Edits to a minibinder against a bacterial TetR-type domain

The starting design is a 69-residue minibinder, modelled with its third and fourth helices against a bacterial HTH tetR-type domain-containing protein. All structures and outcomes here are computed predictions, untested by experiment.

Target: MNASEKIKRKFIKVLVSLMEQEQLDRITVTEIVDACEVTRPTFYRHFKDKYDLVNWYFDILAQKSFRQMGVSLSLREGLITKFRLMMEEKIFFTSAFSSSAQNCLIDYDYECIYQFYKDVIHKKGDGLLTPEIDFLLRMYCHGSICMTAEWTKNRMPLTPEEMADLLIAAMPPGLYELLKDL

Starting design: SNYTIDELDAADFTDDEFYRVFRRQFGMSPDDAELAAMLVQDGTPQDSVFRNVADDDEDLLERLRRRAQ

Modelled complex:
Amino acid sequence: MNASEKIKRKFIKVLVSLMEQEQLDRITVTEIVDACEVTRPTFYRHFKDKYDLVNWYFDILAQKSFRQMGVSLSLREGLITKFRLMMEEKIFFTSAFSSSAQNCLIDYDYECIYQFYKDVIHKKGDGLLTPEIDFLLRMYCHGSICMTAEWTKNRMPLTPEEMADLLIAAMPPGLYELLKDL
Amino acid sequence: SNYTIDELDAADFTDDEFYRVFRRQFGMSPDDAELAAMLVQDGTPQDSVFRNVADDDEDLLERLRRRAQ
């Protein structure tokens, strides 16, 4: 693990510890760096703000989960893995999904999964991402993230398998036909 | 050449010079020496640099402090 990744992981470990006592929006960069016994310049060398740090950690989890759909995981397996990782990181996601700040995780999660599915559809063939399919995709991604945030807010009452199955069942038929074979 | 904590805190070394000191005097791995040099350049006091390199390894922390005598 290189030096940059070492310090970034320490920032996340500290941030999650702080999240046990404070909501994300109230946690300051000063609190993070003081707990790490480093300096504000070290933080800003890597991240623009605390939300950039949050989104970076989400990217790591996304790379192990839904970004593996069509590579090492199926559509269903990718969703299950995403929700399993979210349950393992419950403190992180509960705090991060409570924020509506600019660059917050809810907005970032949407952008990541929308772009992922968009790329999948584009790779299947030119012209498959019609304006109609794109409308369905945007609507589905907004809805799926909204239900994921609700699930998180309600203390994750469904299993990863139940969440995955409901979200797949919620896909419009035209979108499902394009994504079902991941 | 062996530098004390006070000398390291006062040093006006480049990143490469700190890296070499951390590698040679303190026996840090390449990754740890790179981390240490970055933290010093960003203004982290030397003992806090040792704490970050050692993390939870108290034996390593004491060894690093001893080498800065």

Residues belong to the binder unless assigned to the target. In helix 3, Glu34, Leu35, Met38 and Leu39 cover a patch that includes target Ala3, Ile7 and Val38, while Asp32 and Asp42 pair with target Lys6 and Arg45. Helix 4 adds hydrogen bonds through Asn52.

Step 1. D31S alters a helix 3 aspartate that grazes target Met1, Asn2 and Ala3. The predicted consequence for complex formation is a large loss. No reliable placement emerges, which such light contacts do not readily explain.

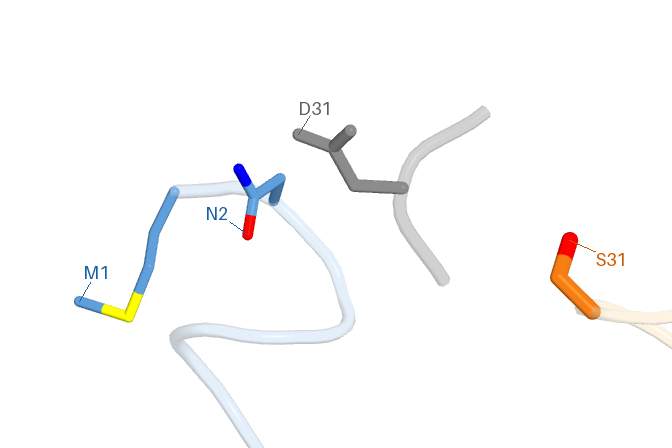
D31S overlaid on the earlier pose near target Met1 and Asn2, with the old side chain gray, the new one orange and target residues blue. Each close-up shows one of several predicted models, with close polar atoms joined by dashes; the description keeps to bonds found in a majority of the models.

Step 2. G43S/N52V changes a loop glycine that brushes target Thr39 and an asparagine hydrogen-bonded to target Lys10 and the backbone of Cys36 and Glu37. Predicted binding deteriorates sharply, leaving the pose uncertain. Valine cannot make those side-chain bonds and serine may restrict the loop, but the effects cannot be separated.

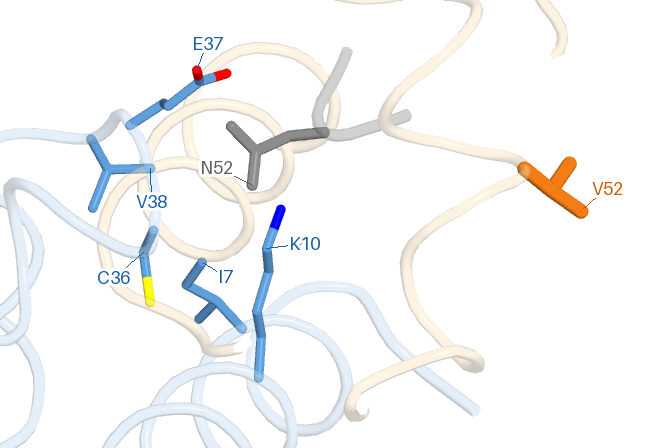
N52V overlaid on the earlier pose, with target Lys10, Cys36 and Glu37.

Step 3. T44M/N52F replaces the same asparagine and a loop threonine lightly touching target Glu37, Val38, Thr39 and Thr42. Given these edits, the binder is expected to bind far worse. It has no dependable docked position, and either the lost polar groups or the added bulk could be responsible.

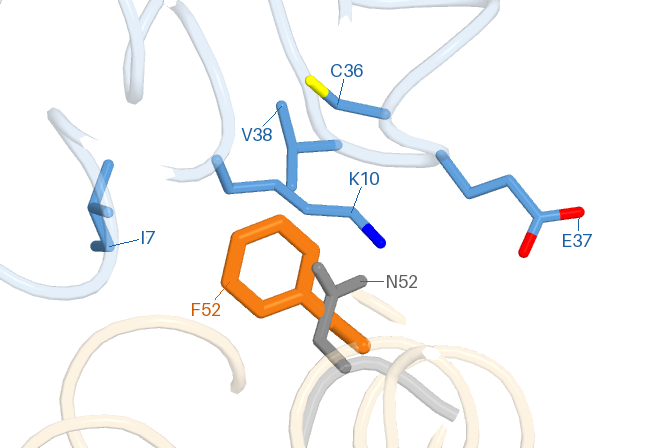
N52F beside target Ile7, Lys10, Cys36, Glu37 and Val38.

Step 4. D15E/F18Y edits two helix 2 residues, neither in lasting contact with the target. The modelled effect is a gain, and this variant becomes the current lead. Glu15 forms a salt bridge with target Arg45, while Tyr18 makes no persistent contact. Glutamate's extra methylene plausibly supplies the reach, although this step alone cannot assign credit.

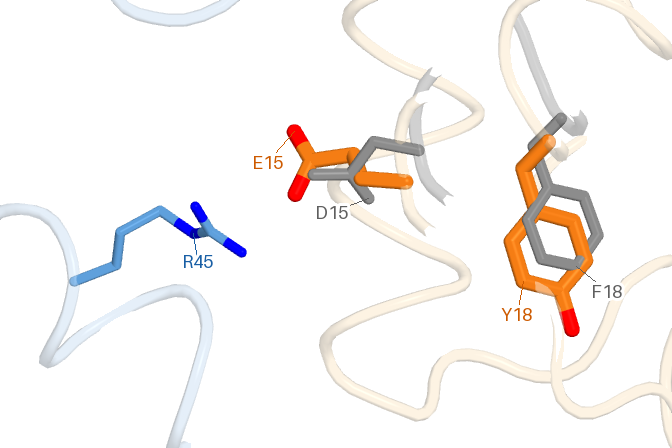
D15E/F18Y with target Arg45.

Step 5. L35M/L39P replaces helix 3 leucines resting against target Ala3 and Val38, respectively. Predicted binding falls steeply, and the complex is no longer well defined. Proline may disrupt the helix and methionine may fit less snugly; neither is tested alone.

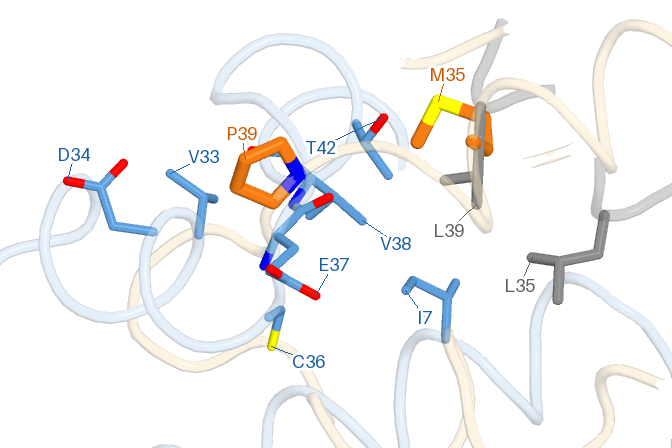
L35M/L39P overlaid on the earlier pose, with target residues including Ile7 and Val38.

Step 6. M38W enlarges a helix 3 residue lying against target Ile7, Arg45 and His46. The binder is expected to bind worse. Trp38 keeps the last two partners but trades Ile7 for target Ala3 and Ser4, and Leu35 picks up target Lys6. The rigid indole probably suits this surface less well than flexible methionine.

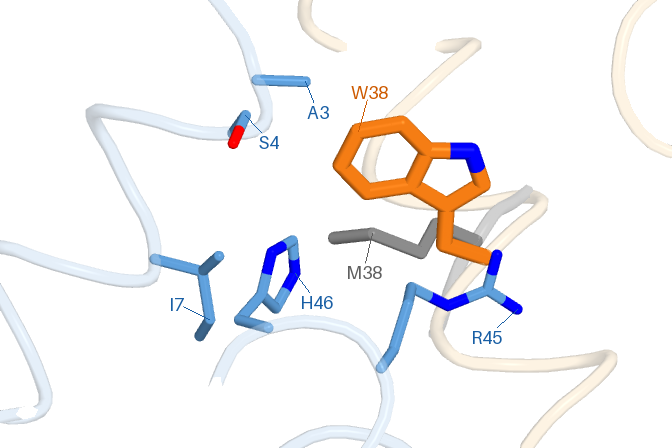
M38W among target Ala3, Ser4, Ile7, Arg45 and His46.

Step 7. D42E/R51Y alters Arg51 in helix 4, which pairs with target Glu37, and Asp42. That aspartate has a backbone hydrogen bond with target Thr39, touches Pro41 and Thr42, hydrogen-bonds to Thr42 and pairs with Arg45. The computed result is a large loss, with no trustworthy pose. Tyrosine removes a complementary charge, and glutamate may overshoot a closely fitted network; either could be responsible.

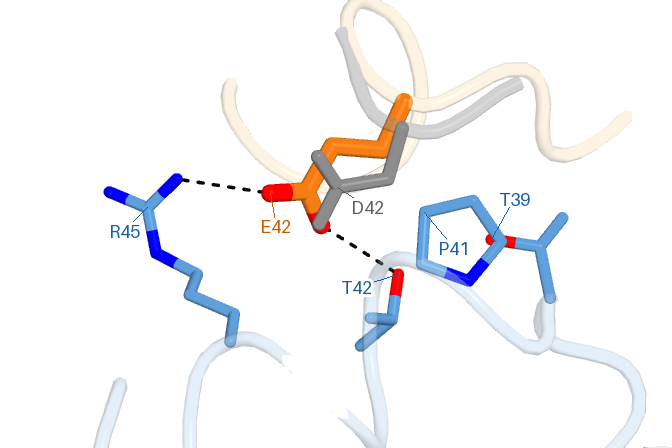
D42E with target Thr39, Pro41, Thr42 and Arg45.

Step 8. L39F/D42S changes the leucine against target Val38 and the aspartate linking target Thr39, Pro41, Thr42 and Arg45. Predicted binding deteriorates greatly, and docking becomes uncertain. Serine cannot form the salt bridge, and phenylalanine may crowd target Val38, but their shares are unknown.

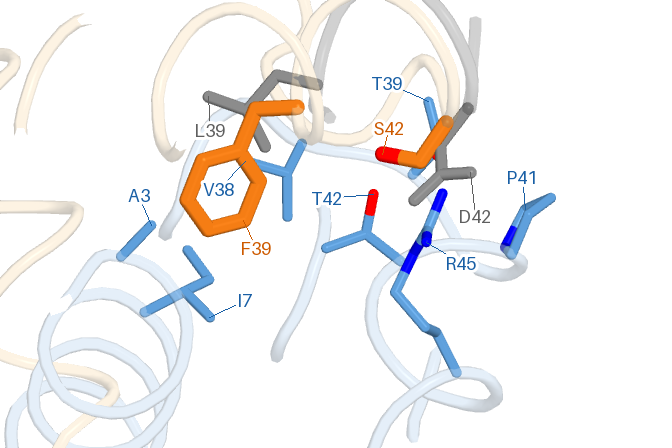
L39F/D42S overlaid on the earlier pose, with target Val38, Thr39, Thr42 and Arg45.

Step 9. G43Y adds a ring to the loop glycine skimming target Thr39. The binder is expected to bind far worse and finds no convincing position. Together with step 2, this suggests that the turn after helix 3 needs glycine's backbone freedom or small size.

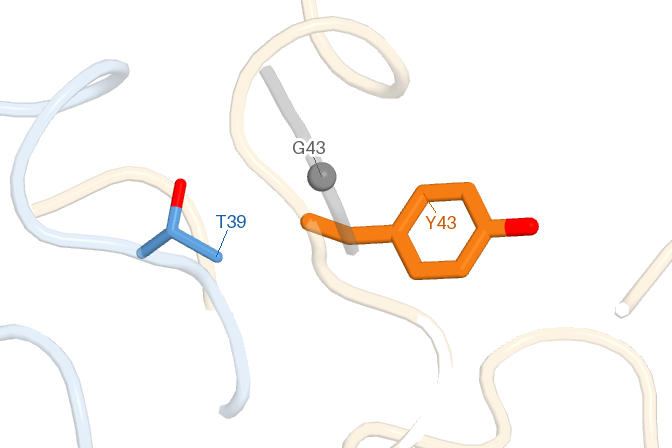
G43Y overlaid on the earlier pose beside target Thr39.

Step 10. D32W replaces the helix 3 aspartate paired with target Lys6. The predicted consequence is a large loss, without a reliable complex. A bulky, neutral indole presumably cannot substitute for a carboxylate facing lysine.

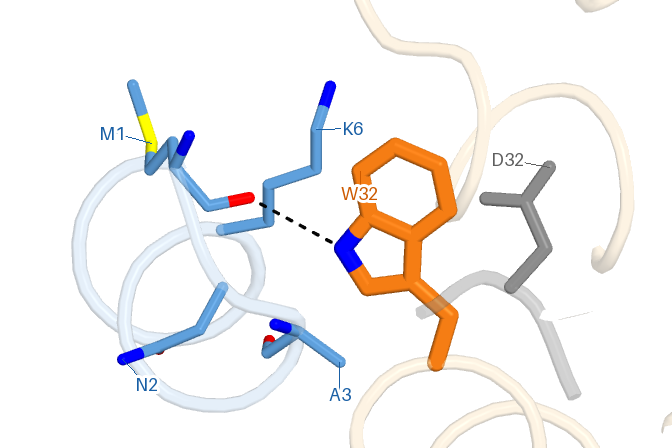
D32W near target Met1, Asn2, Ala3 and Lys6.

Step 11. Y18F reverts the helix 2 tyrosine, which has no regular target partner. Predicted binding holds steady, and the current lead is kept. Phe18 also stays clear of the target, so the gain in step 4 most likely comes from Glu15.

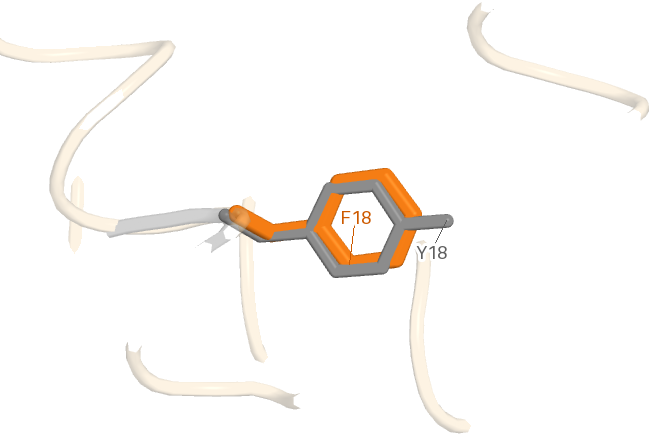
Y18F, with no target residue close enough to draw.

Step 12. E34F replaces a helix 3 glutamate leaning on target Ala3. The binder is expected to bind much worse, and its placement is unresolved. The single contact explains little, though acidic character may matter near this lysine-rich target helix.

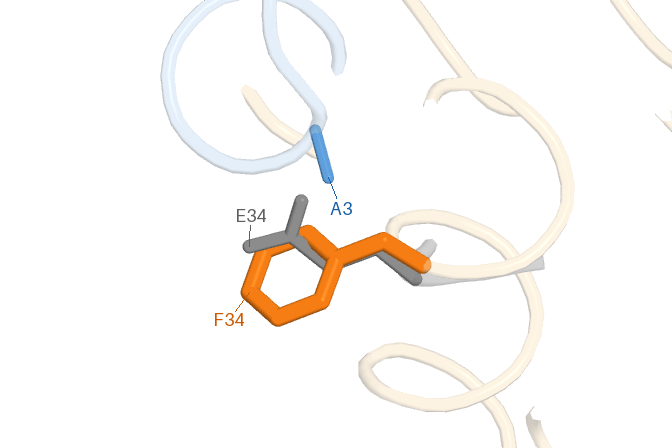
E34F overlaid on the earlier pose beside target Ala3.

Step 13. Y18F/S48A combines the reversion, away from the target, with an edit to a helix 4 serine that grazes target Glu37. The modelled effect is a gain, giving a new current lead. Contacts at both positions are unchanged. Since Y18F alone is neutral, Ala48 is the likely cause, perhaps because alanine favors a helix more than serine does.

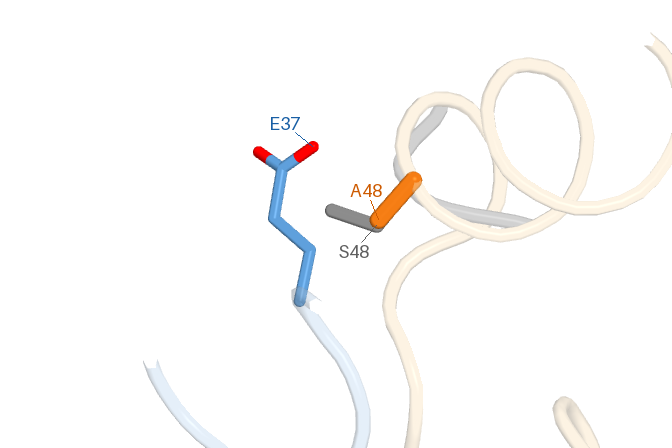
S48A beside target Glu37.

Step 14. D47E lengthens a helix 4 aspartate with no lasting target contact. Predicted binding is essentially unchanged, and the edit is not kept. Glu47 also finds no partner, so extra reach apparently offers nothing here.

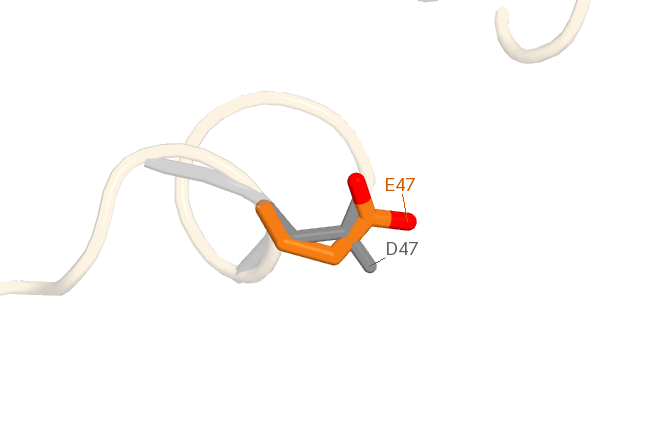
D47E, with no target residue within drawing range.

Step 15. L35I swaps the leucine against target Ala3 for its isomer. The binder is expected to bind far worse, with no well-defined pose. As methionine also accompanies a loss in step 5, this site seems to need leucine's shape as well as its hydrophobicity.

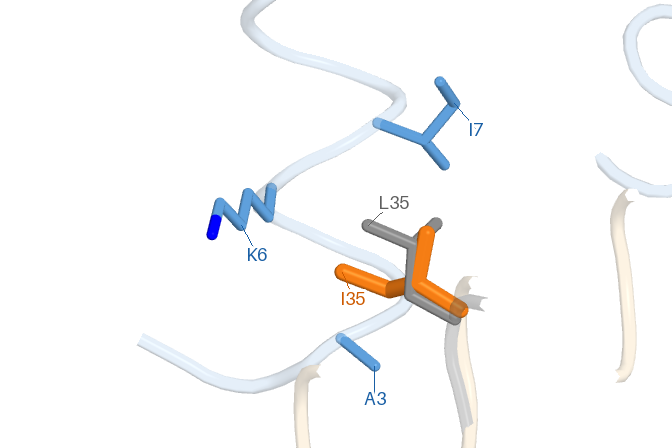
L35I with target Ala3, Lys6 and Ile7.

Step 16. N52F, now alone, replaces the asparagine hydrogen-bonded to target Lys10 and the backbone of Cys36. The predicted consequence is a loss. Phe52 settles against target Ile7, Lys10 and Val38, but this packing apparently fails to repay the missing hydrogen bonds. The steeper fall in step 3 may reflect T44M or the different starting lead.

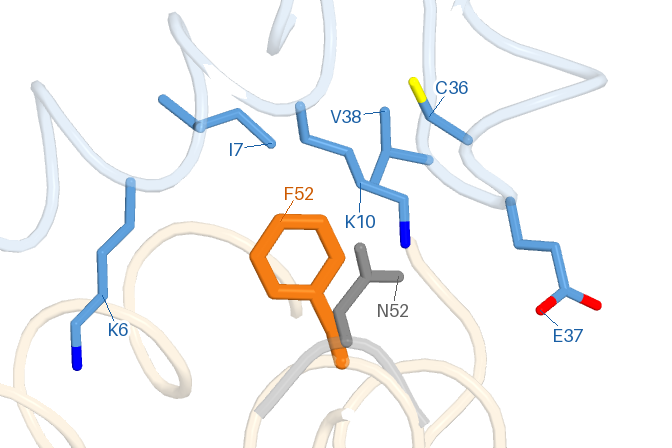
N52F with target Lys6, Ile7, Lys10, Cys36, Glu37 and Val38.

Step 17. Q41S shortens a helix 3 glutamine that brushes target Arg45. Predicted binding improves, and the edit is kept. Ser41 makes no persistent target contact, while Leu35 gains target Lys6. The smaller residue may leave target Arg45 more room beside Glu15 and Asp42, though the contacts do not establish this.

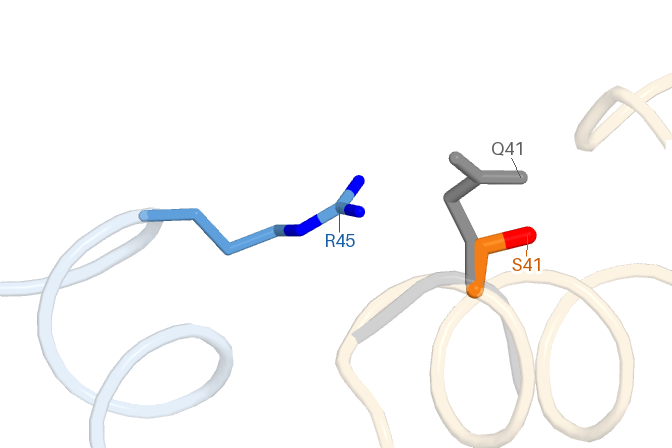
Q41S beside target Arg45.

The best design carries D15E/Q41S/S48A, with Phe18 restored. It has a confidently modelled interface and is predicted to bind far better than the starting design.

Final design: SNYTIDELDAADFTEDEFYRVFRRQFGMSPDDAELAAMLVSDGTPQDAVFRNVADDDEDLLERLRRRAQ

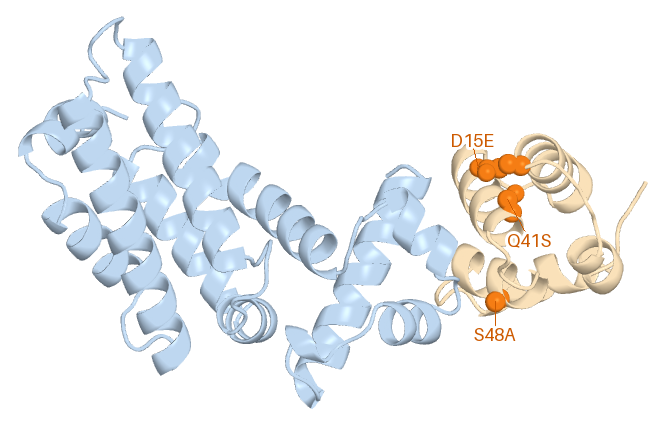
The final complex, with the target pale blue, the binder pale orange and side chains that differ from the start as orange spheres.

For this target, the predictions favor a closely fitted nonpolar core on helix 3: Leu35 against target Ala3 and Lys6, flexible Met38 against target Ala3, Arg45 and His46, and Leu39 against target Val38. Around it they favor complementary charges, with Asp32 facing target Lys6, Glu15 and Asp42 facing target Arg45, and Arg51 facing target Glu37. Asn52 supplies hydrogen bonds to target Lys10 and the Cys36 backbone. Support for Leu39, Asp42 and Arg51 rests on contacts and paired edits only.

At the margins, the predictions favor small residues at 41 and 48, glycine at 43, and retention of Asp31 and Glu34. They disfavor aromatic rings at 32, 34, 38, 43 and 52, and even an isomeric substitution at 35.